A nanobody against a secreted protein from Methylovorus

The site on this secreted Methylovorus protein is a largely polar surface of strands and loops, where threonine, serine, glutamine and glutamate lie among a few aliphatic residues and prolines. A binder must cover the nonpolar patches while compensating the polar groups from which it displaces water. All structures and binding effects described here are model predictions, not experimental findings.

Target sequence: MKHSWLSAALIAAFLAPLHSQADNSSTAAVQLIEVEDADCAINDGKLITLTNTQPQSGKVVWVDRWYLDKQTADHTKHVLDVEHPSASLGCSITRAGNQHWTIYSVTDLPG

Starting nanobody sequence: EVQLVESGGGVVQPGGSLRLSCVASRIKVSLSVMAWYRQTPGNQRDWLATITPEGDLHYADSVKGRFTVSRDNAKNTVYLQMNSLRPEDTALYYCRDLLPNYWGQGTLVTVSS

Backbone model:
Amino acid sequence: MKHSWLSAALIAAFLAPLHSQADNSSTAAVQLIEVEDADCAINDGKLITLTNTQPQSGKVVWVDRWYLDKQTADHTKHVLDVEHPSASLGCSITRAGNQHWTIYSVTDLPG
Amino acid sequence: EVQLVESGGGVVQPGGSLRLSCVASRIKVSLSVMAWYRQTPGNQRDWLATITPEGDLHYADSVKGRFTVSRDNAKNTVYLQMNSLRPEDTALYYCRDLLPNYWGQGTLVTVSS
């Protein structure tokens, strides 16, 4: 007997989470975004960018790098504005292993 | 080398509509952060809209509700639909790949009464 479990549960599951995050607009403007990059693709990775998606309001962003899920000493500053809204951080997958970044802080650019 | 070619600019009356196109080469617009900007003489370029690889859309307050960014991945093209155009929308419009920071040459939009 095939169960009709697919029907009701699937509709409700996809609505909620992404829109309820709107209260954090300044942090939501700055995002870690994966983009295609030929060098990163060699190891089946993506280029991780730090992007101000609303760059009319400039941001100062600090990030931390994690290698094999352990925090490294790398703590880097990025100024993201209209002219330079995005910074490349590095490949998500390297020959030596996987890495990722976390946003430590986001503040408004003075002036 | 990456090239972004804007088209669809022209002269339109206030209240009219235009659709701008940005055809990209050597990148996939679906895997890039793409944006629209505009520039009036004597001013810095203003950001208008962003579309991310995930399909998230962001708009400047000055155009929200009137302009819509979209893309057609099969044609490797990003669009800016501009409705309810006003004389202050007169500008040179640019498509941009945010990283590694490529700009198109621009397409001129003139809204004249």

Residues are numbered sequentially along each chain, not by an antibody scheme. Every edit was made in the binder, and each design was compared with the template, meaning the best design up to that point. The starting nanobody, which was the first template, met the target through all three CDRs and framework residues Tyr37 and Trp47.

Design 1. Thr50Asp/Arg96Ile, in CDR2 and CDR3, was predicted to strongly disfavor binding. In the template, Thr50 hydrogen-bonded to the backbone of target Thr53, while Arg96 bonded to the backbone of target Val82 and Glu83 and lay against Pro85. The variant could not be placed reliably. Isoleucine cannot donate side-chain hydrogen bonds, and aspartate normally only accepts them, so either edit could have been responsible.

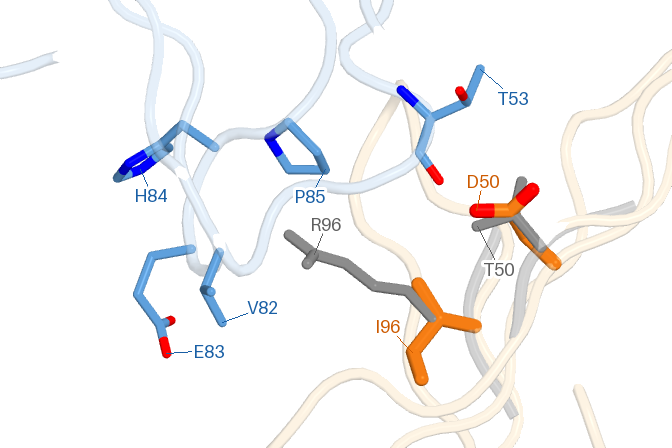
Thr50Asp/Arg96Ile overlaid on the template pose near target Thr53 and Val82 to Pro85, with old side chains in gray, new ones in orange and target residues in blue. These views use one predicted model apiece and draw its polar contacts as dashes; the discussion ignores those that don't recur across predictions.

Design 2. After Leu98Glu in CDR3, the predicted affinity was much lower. Leu98 had rested on the ring of target Pro85, and the variant had no dependable pose. A carboxylate is costly to strip of water and probably made a poor partner for this nonpolar ring.

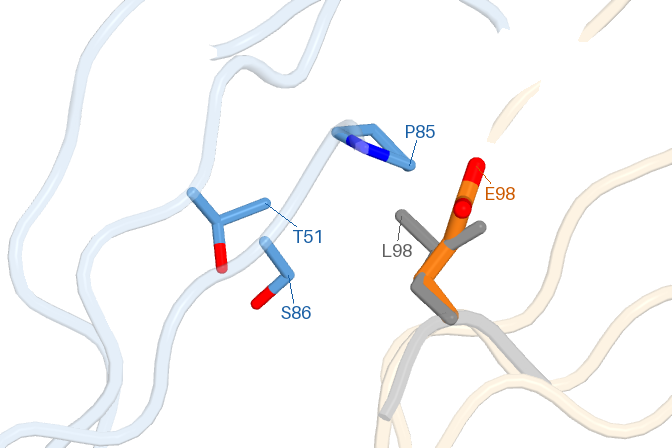
Leu98Glu overlaid on the template pose, with target Thr51, Pro85 and Ser86.

Design 3. The modelled interaction suffered greatly in the Thr50Arg variant. The edit removed the hydroxyl that had bonded to the backbone of target Thr53, and the binding mode became uncertain. Arginine can also donate hydrogen bonds, but it was probably too long for a position so close to the target's main chain.

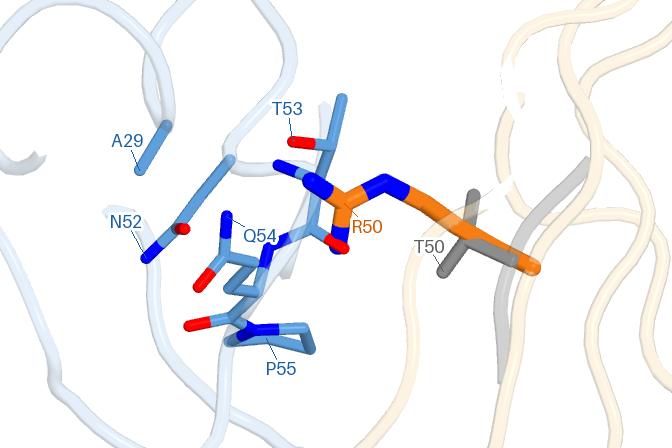
Thr50Arg overlaid on the template pose, with target Ala29 and Asn52 to Pro55.

Design 4. Leu98Ala was predicted to disfavor binding by a wide margin. No reliable complex emerged once the leucine covering target Pro85 was cut back to a methyl group. Since alanine adds no charge, the result suggested that the position needed nonpolar bulk.

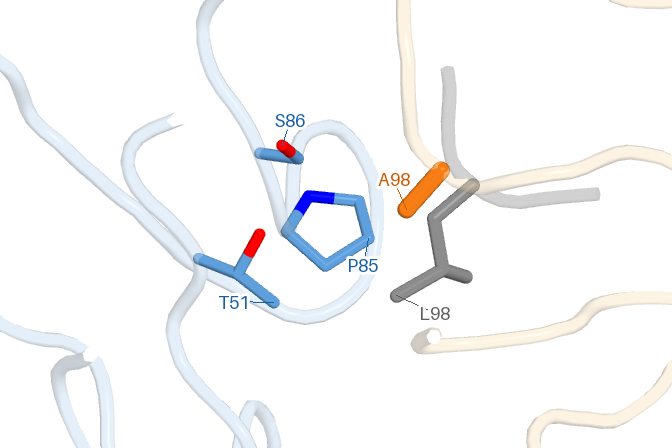
Leu98Ala beside target Thr51, Pro85 and Ser86.

Design 5. After Asp56Asn in CDR2, the computed affinity was about the same, and the template was retained. Asp56 only grazed target Gln31, and asparagine made no persistent contact. The charge at this peripheral position apparently mattered little.

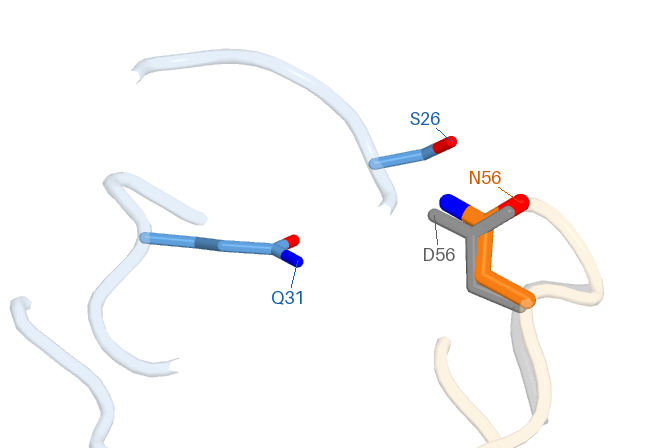
Asp56Asn near target Ser26 and Gln31.

Design 6. The predicted interaction suffered with Leu31Phe/Arg96Ser. Leu31 in CDR1 had lain against target Glu36 and shared a main-chain hydrogen bond with it, whereas the variant's placement was uncertain. Serine is probably too short to reach the target backbone as Arg96 did, and phenylalanine may have crowded Glu36, but the two effects could not be separated.

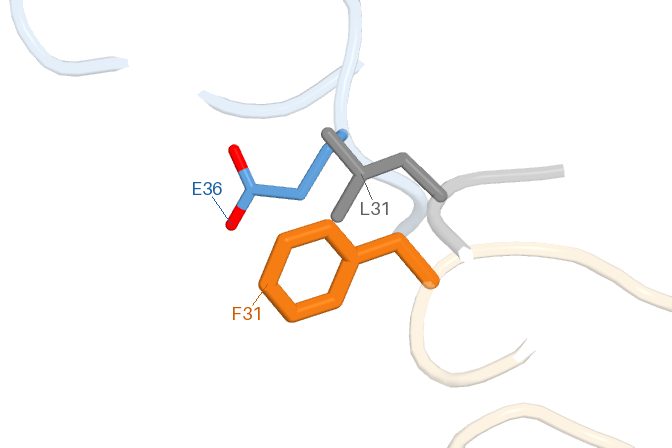
Leu31Phe beside target Glu36.

Design 7. His58Phe in CDR2 was predicted to favor binding, and this design became the template. Histidine had contacted target Thr53 and Gln54 and hydrogen-bonded to the latter. Phenylalanine gave up that bond but stayed against both residues. A slightly larger, less polar ring may have covered their carbon atoms at a lower cost in displaced water.

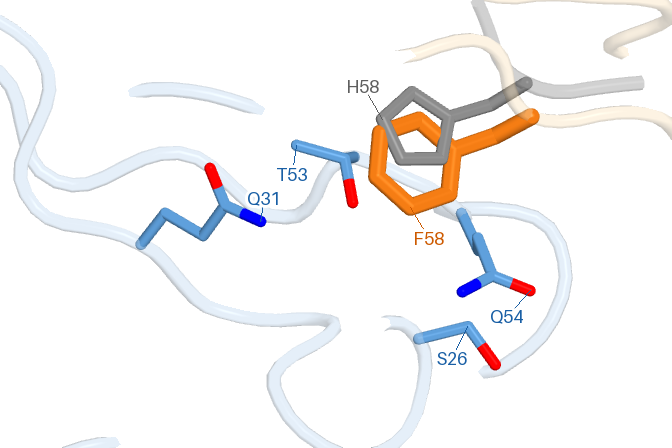
His58Phe with target Ser26, Gln31, Thr53 and Gln54.

Design 8. After Thr52Gln in CDR2, the expected affinity was far lower. Thr52 had sat against target Ile33, as did binder Val33 and Pro53, and the variant did not settle into a credible pose. A longer side chain ending in an amide probably fitted this compact, mostly nonpolar cluster poorly.

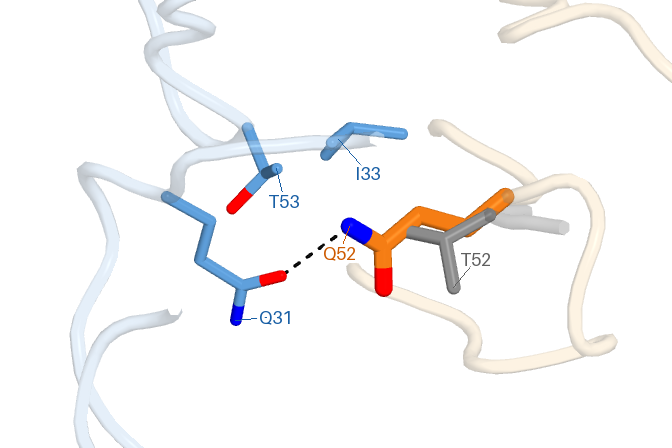
Thr52Gln with target Gln31, Ile33 and Thr53.

Design 9. The modelled interaction suffered severely when Thr50Arg was made on the Phe58 template. As in design 3, the hydroxyl that bonded to the backbone of target Thr53 was removed and no trustworthy pose resulted. The new ring at position 58 evidently did not make arginine easier to accommodate.

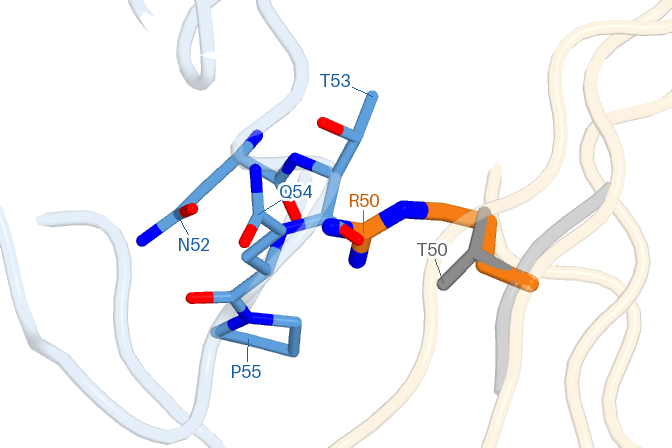
Thr50Arg overlaid on the template pose, with target Asn52 to Pro55.

Design 10. Val33Ile/Leu98Arg was predicted to strongly disfavor binding. Binder Val33 in CDR1 had touched target Ile33, and Leu98 had covered target Pro85, but the variant's position was poorly defined. A charge at position 98 was a plausible cause given design 2, although the effect of enlarging Val33 was not isolated.

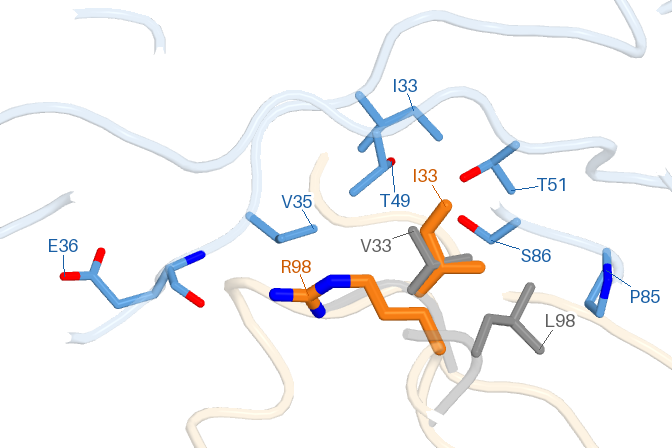
Val33Ile/Leu98Arg overlaid on the template pose, with target residues including Ile33, Thr51 and Pro85.

Design 11. After Leu31Ile, the predicted affinity was lower. Isoleucine still touched target Glu36, but the main-chain hydrogen bond to it disappeared, as did a contact between binder Leu99 and target Ala87. Branching at the beta carbon may have shifted the CDR1 backbone away from its bonding geometry.

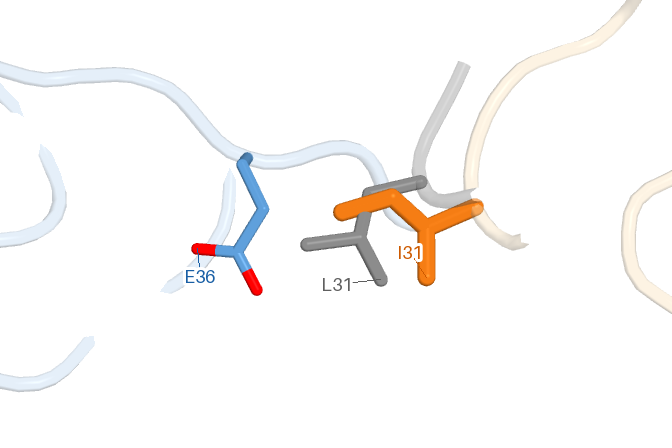
Leu31Ile beside target Glu36.

Design 12. The computed interaction suffered greatly in the Arg96Thr variant. Arginine had reached the backbone of target Val82 and Glu83 and lain along Pro85, while threonine held no lasting contact with the target. This single edit supported the view that the position needed both length and hydrogen-bond donors, which the replacements in designs 1 and 6 also failed to combine.

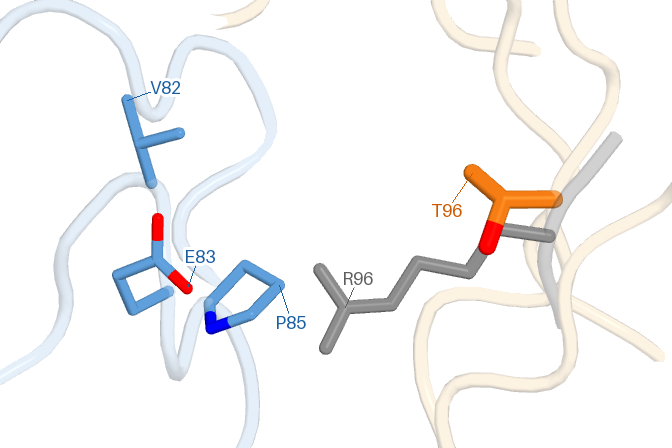
Arg96Thr with target Val82, Glu83 and Pro85.

Design 13. Leu99Ile in CDR3 was predicted to favor binding and was carried into the template. Isoleucine kept the contacts with target Thr49, Ser86 and Ala87 but lost the one with Ser88, while binder Trp47 came to rest against target Gln56. The beta-branched side chain may have seated the loop better, though the contacts alone did not clearly explain the gain.

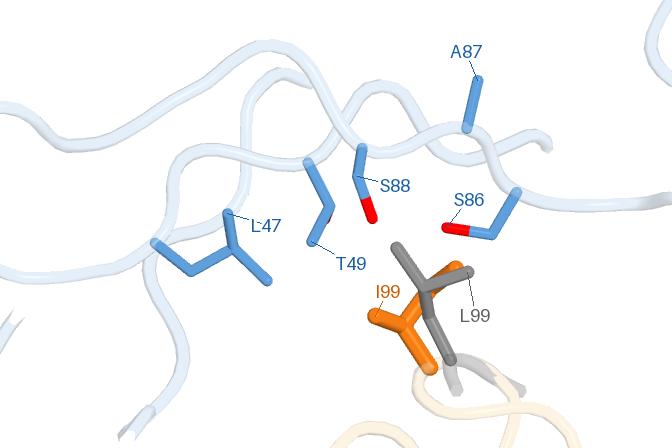
Leu99Ile with target Leu47, Thr49 and Ser86 to Ser88.

Design 14. After Leu31Asn/Pro100Thr, the predicted affinity was higher, and both edits entered the template. Asn31 touched target Val35 as well as Glu36 and hydrogen-bonded to the Glu36 backbone, where the leucine's bond had run between main chains. Position 100 in CDR3 had no stable target contact before or after. Elsewhere, binder Val33, Thr50 and Leu98 gained close contacts with target Thr51, Thr53 and Pro55, respectively, while binder Tyr37 lost its hold on target Val82 and Ile99 left target Ser86. An amide plausibly suited the exposed backbone, but removing the proline could also have let CDR3 relax, so neither edit could be credited alone.

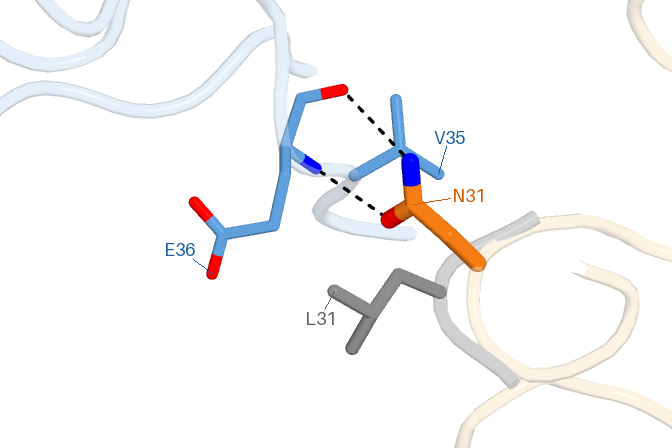
Leu31Asn with target Val35 and Glu36.

Design 15. The modelled interaction suffered heavily with Thr50Ile/Phe58Trp. Ile50 still touched target Thr53 but could not hydrogen-bond to its backbone. Phe58, which in this template lay against target Thr27, Thr53 and Gln54, gave way to a tryptophan touching Gln31 and Thr53. Binder Val33 also lost contact with target Thr51. The missing hydroxyl, the larger ring or both may have been responsible.

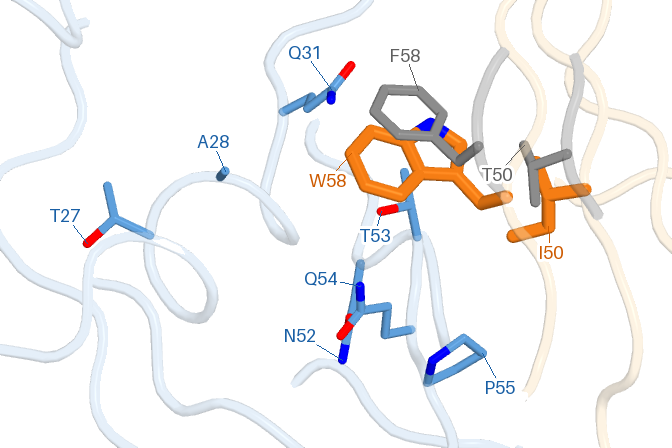
Thr50Ile/Phe58Trp with target Thr27, Ala28, Gln31 and Asn52 to Pro55.

Design 16. Thr50Ser had an essentially neutral influence on predicted binding and was not adopted. Serine kept the hydrogen bond to the backbone of target Thr53 but lost threonine's additional close contact with that residue. Together with the aspartate, arginine and isoleucine variants, this suggested that a small hydroxyl-bearing side chain mattered more than the methyl group.

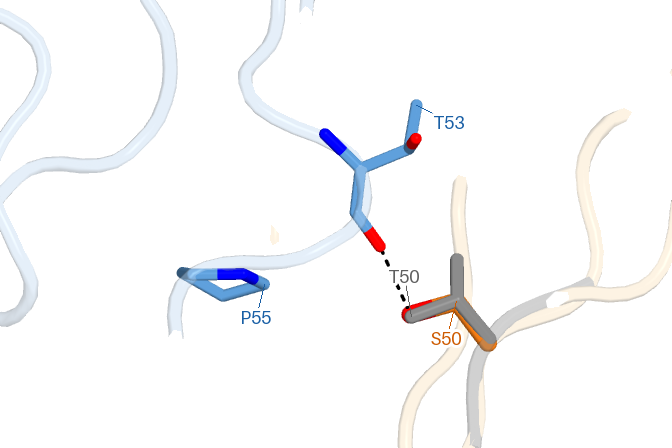
Thr50Ser with target Thr53 and Pro55.

Design 17. After Leu98Ile, the expected affinity was about the same, and leucine was retained. Both isomers lay against target Pro55 and Pro85. Unlike alanine, glutamate and arginine, isoleucine preserved both size and nonpolar character, which appeared to matter more than the branching pattern.

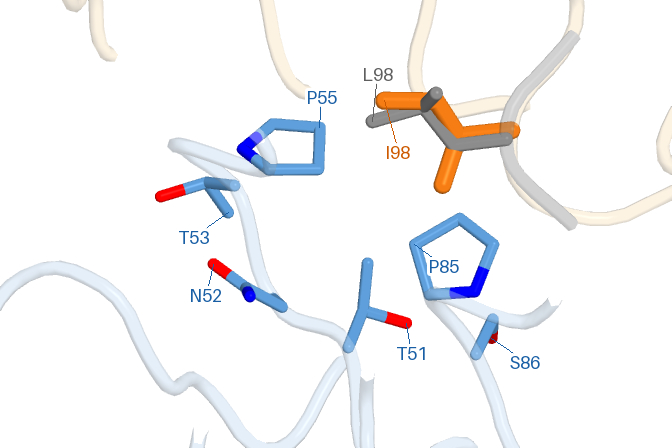
Leu98Ile with target Thr51 to Thr53, Pro55, Pro85 and Ser86.

Design 18. The predicted strength of the interaction was largely unaffected by Ile99Pro, and the template stayed as it was. Ile99 had by now been touching only target Thr49. Proline kept that contact, added target Ile33 and formed a main-chain hydrogen bond to Ser86. The pose shifted, so that binder Val33 and Thr52 met target Thr53 and binder Tyr37 regained its bond to the backbone of target Val82, while Asn31 lost its contacts with target Val35 and Glu36. These gains and losses apparently offset one another.

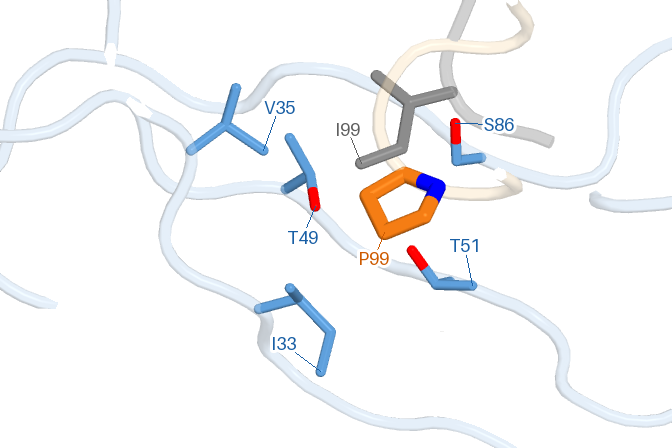
Ile99Pro with target Ile33, Val35, Thr49, Thr51 and Ser86.

Design 19. Asp56Glu had a neutral influence on modelled binding and was not carried forward. The longer side chain turned a glancing contact with target Gln31 into a hydrogen bond. At the edge of the interface, such a bond probably competes with water and adds little, consistent with the indifference to asparagine in design 5.

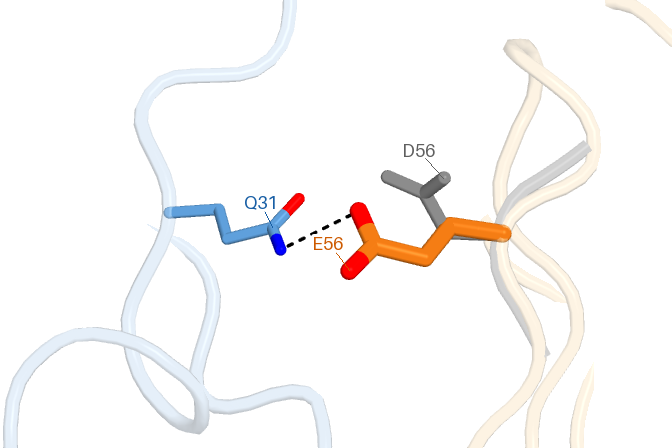
Asp56Glu with target Gln31.

The best design overall was design 14, which carried Leu31Asn/His58Phe/Leu99Ile/Pro100Thr relative to the starting nanobody. It was predicted to bind far better than the start, and its interface was modelled with confidence.

Final nanobody sequence: EVQLVESGGGVVQPGGSLRLSCVASRIKVSNSVMAWYRQTPGNQRDWLATITPEGDLFYADSVKGRFTVSRDNAKNTVYLQMNSLRPEDTALYYCRDLITNYWGQGTLVTVSS

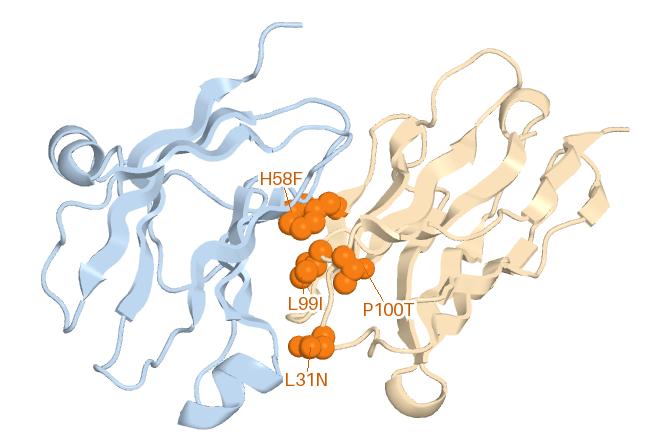
The whole final complex, with the target in pale blue, the binder in pale orange and the side chains that differ from the start as orange spheres.

The predictions favored a binder that hydrogen-bonds to the target's exposed backbone and covers the neighboring nonpolar surfaces with side chains of closely matched size. At binder position 96, they favored arginine, whose length and donors reached target Val82 and Glu83, and binder Asn101 also bonded to the Glu83 backbone. Position 50 called for threonine or serine against the backbone of target Thr53. At position 31, the favored designs kept a hydrogen bond to the backbone of target Glu36, with asparagine preferred only in combination with Thr100.

For the nonpolar contacts, the models favored leucine or isoleucine at position 98 against target Pro55 and Pro85, and phenylalanine over histidine at 58 against target Thr53 and Gln54. At 99, beside target Thr49, isoleucine was preferred to leucine, and proline did about as well in a shifted pose. The compact binder residues Val33, Thr52 and Pro53 surrounded target Ile33, while framework Trp47 covered target Gln54 to Gln56. Position 56 tolerated aspartate, asparagine or glutamate.

The predictions argued against shortening Arg96, placing arginine at 50, shrinking or charging position 98, extending Thr52 to glutamine and putting isoleucine at 31. Phenylalanine at 31, isoleucine at 33, aspartate or isoleucine at 50 and tryptophan at 58 appeared only in unfavorable pairs, so their individual effects remained unresolved.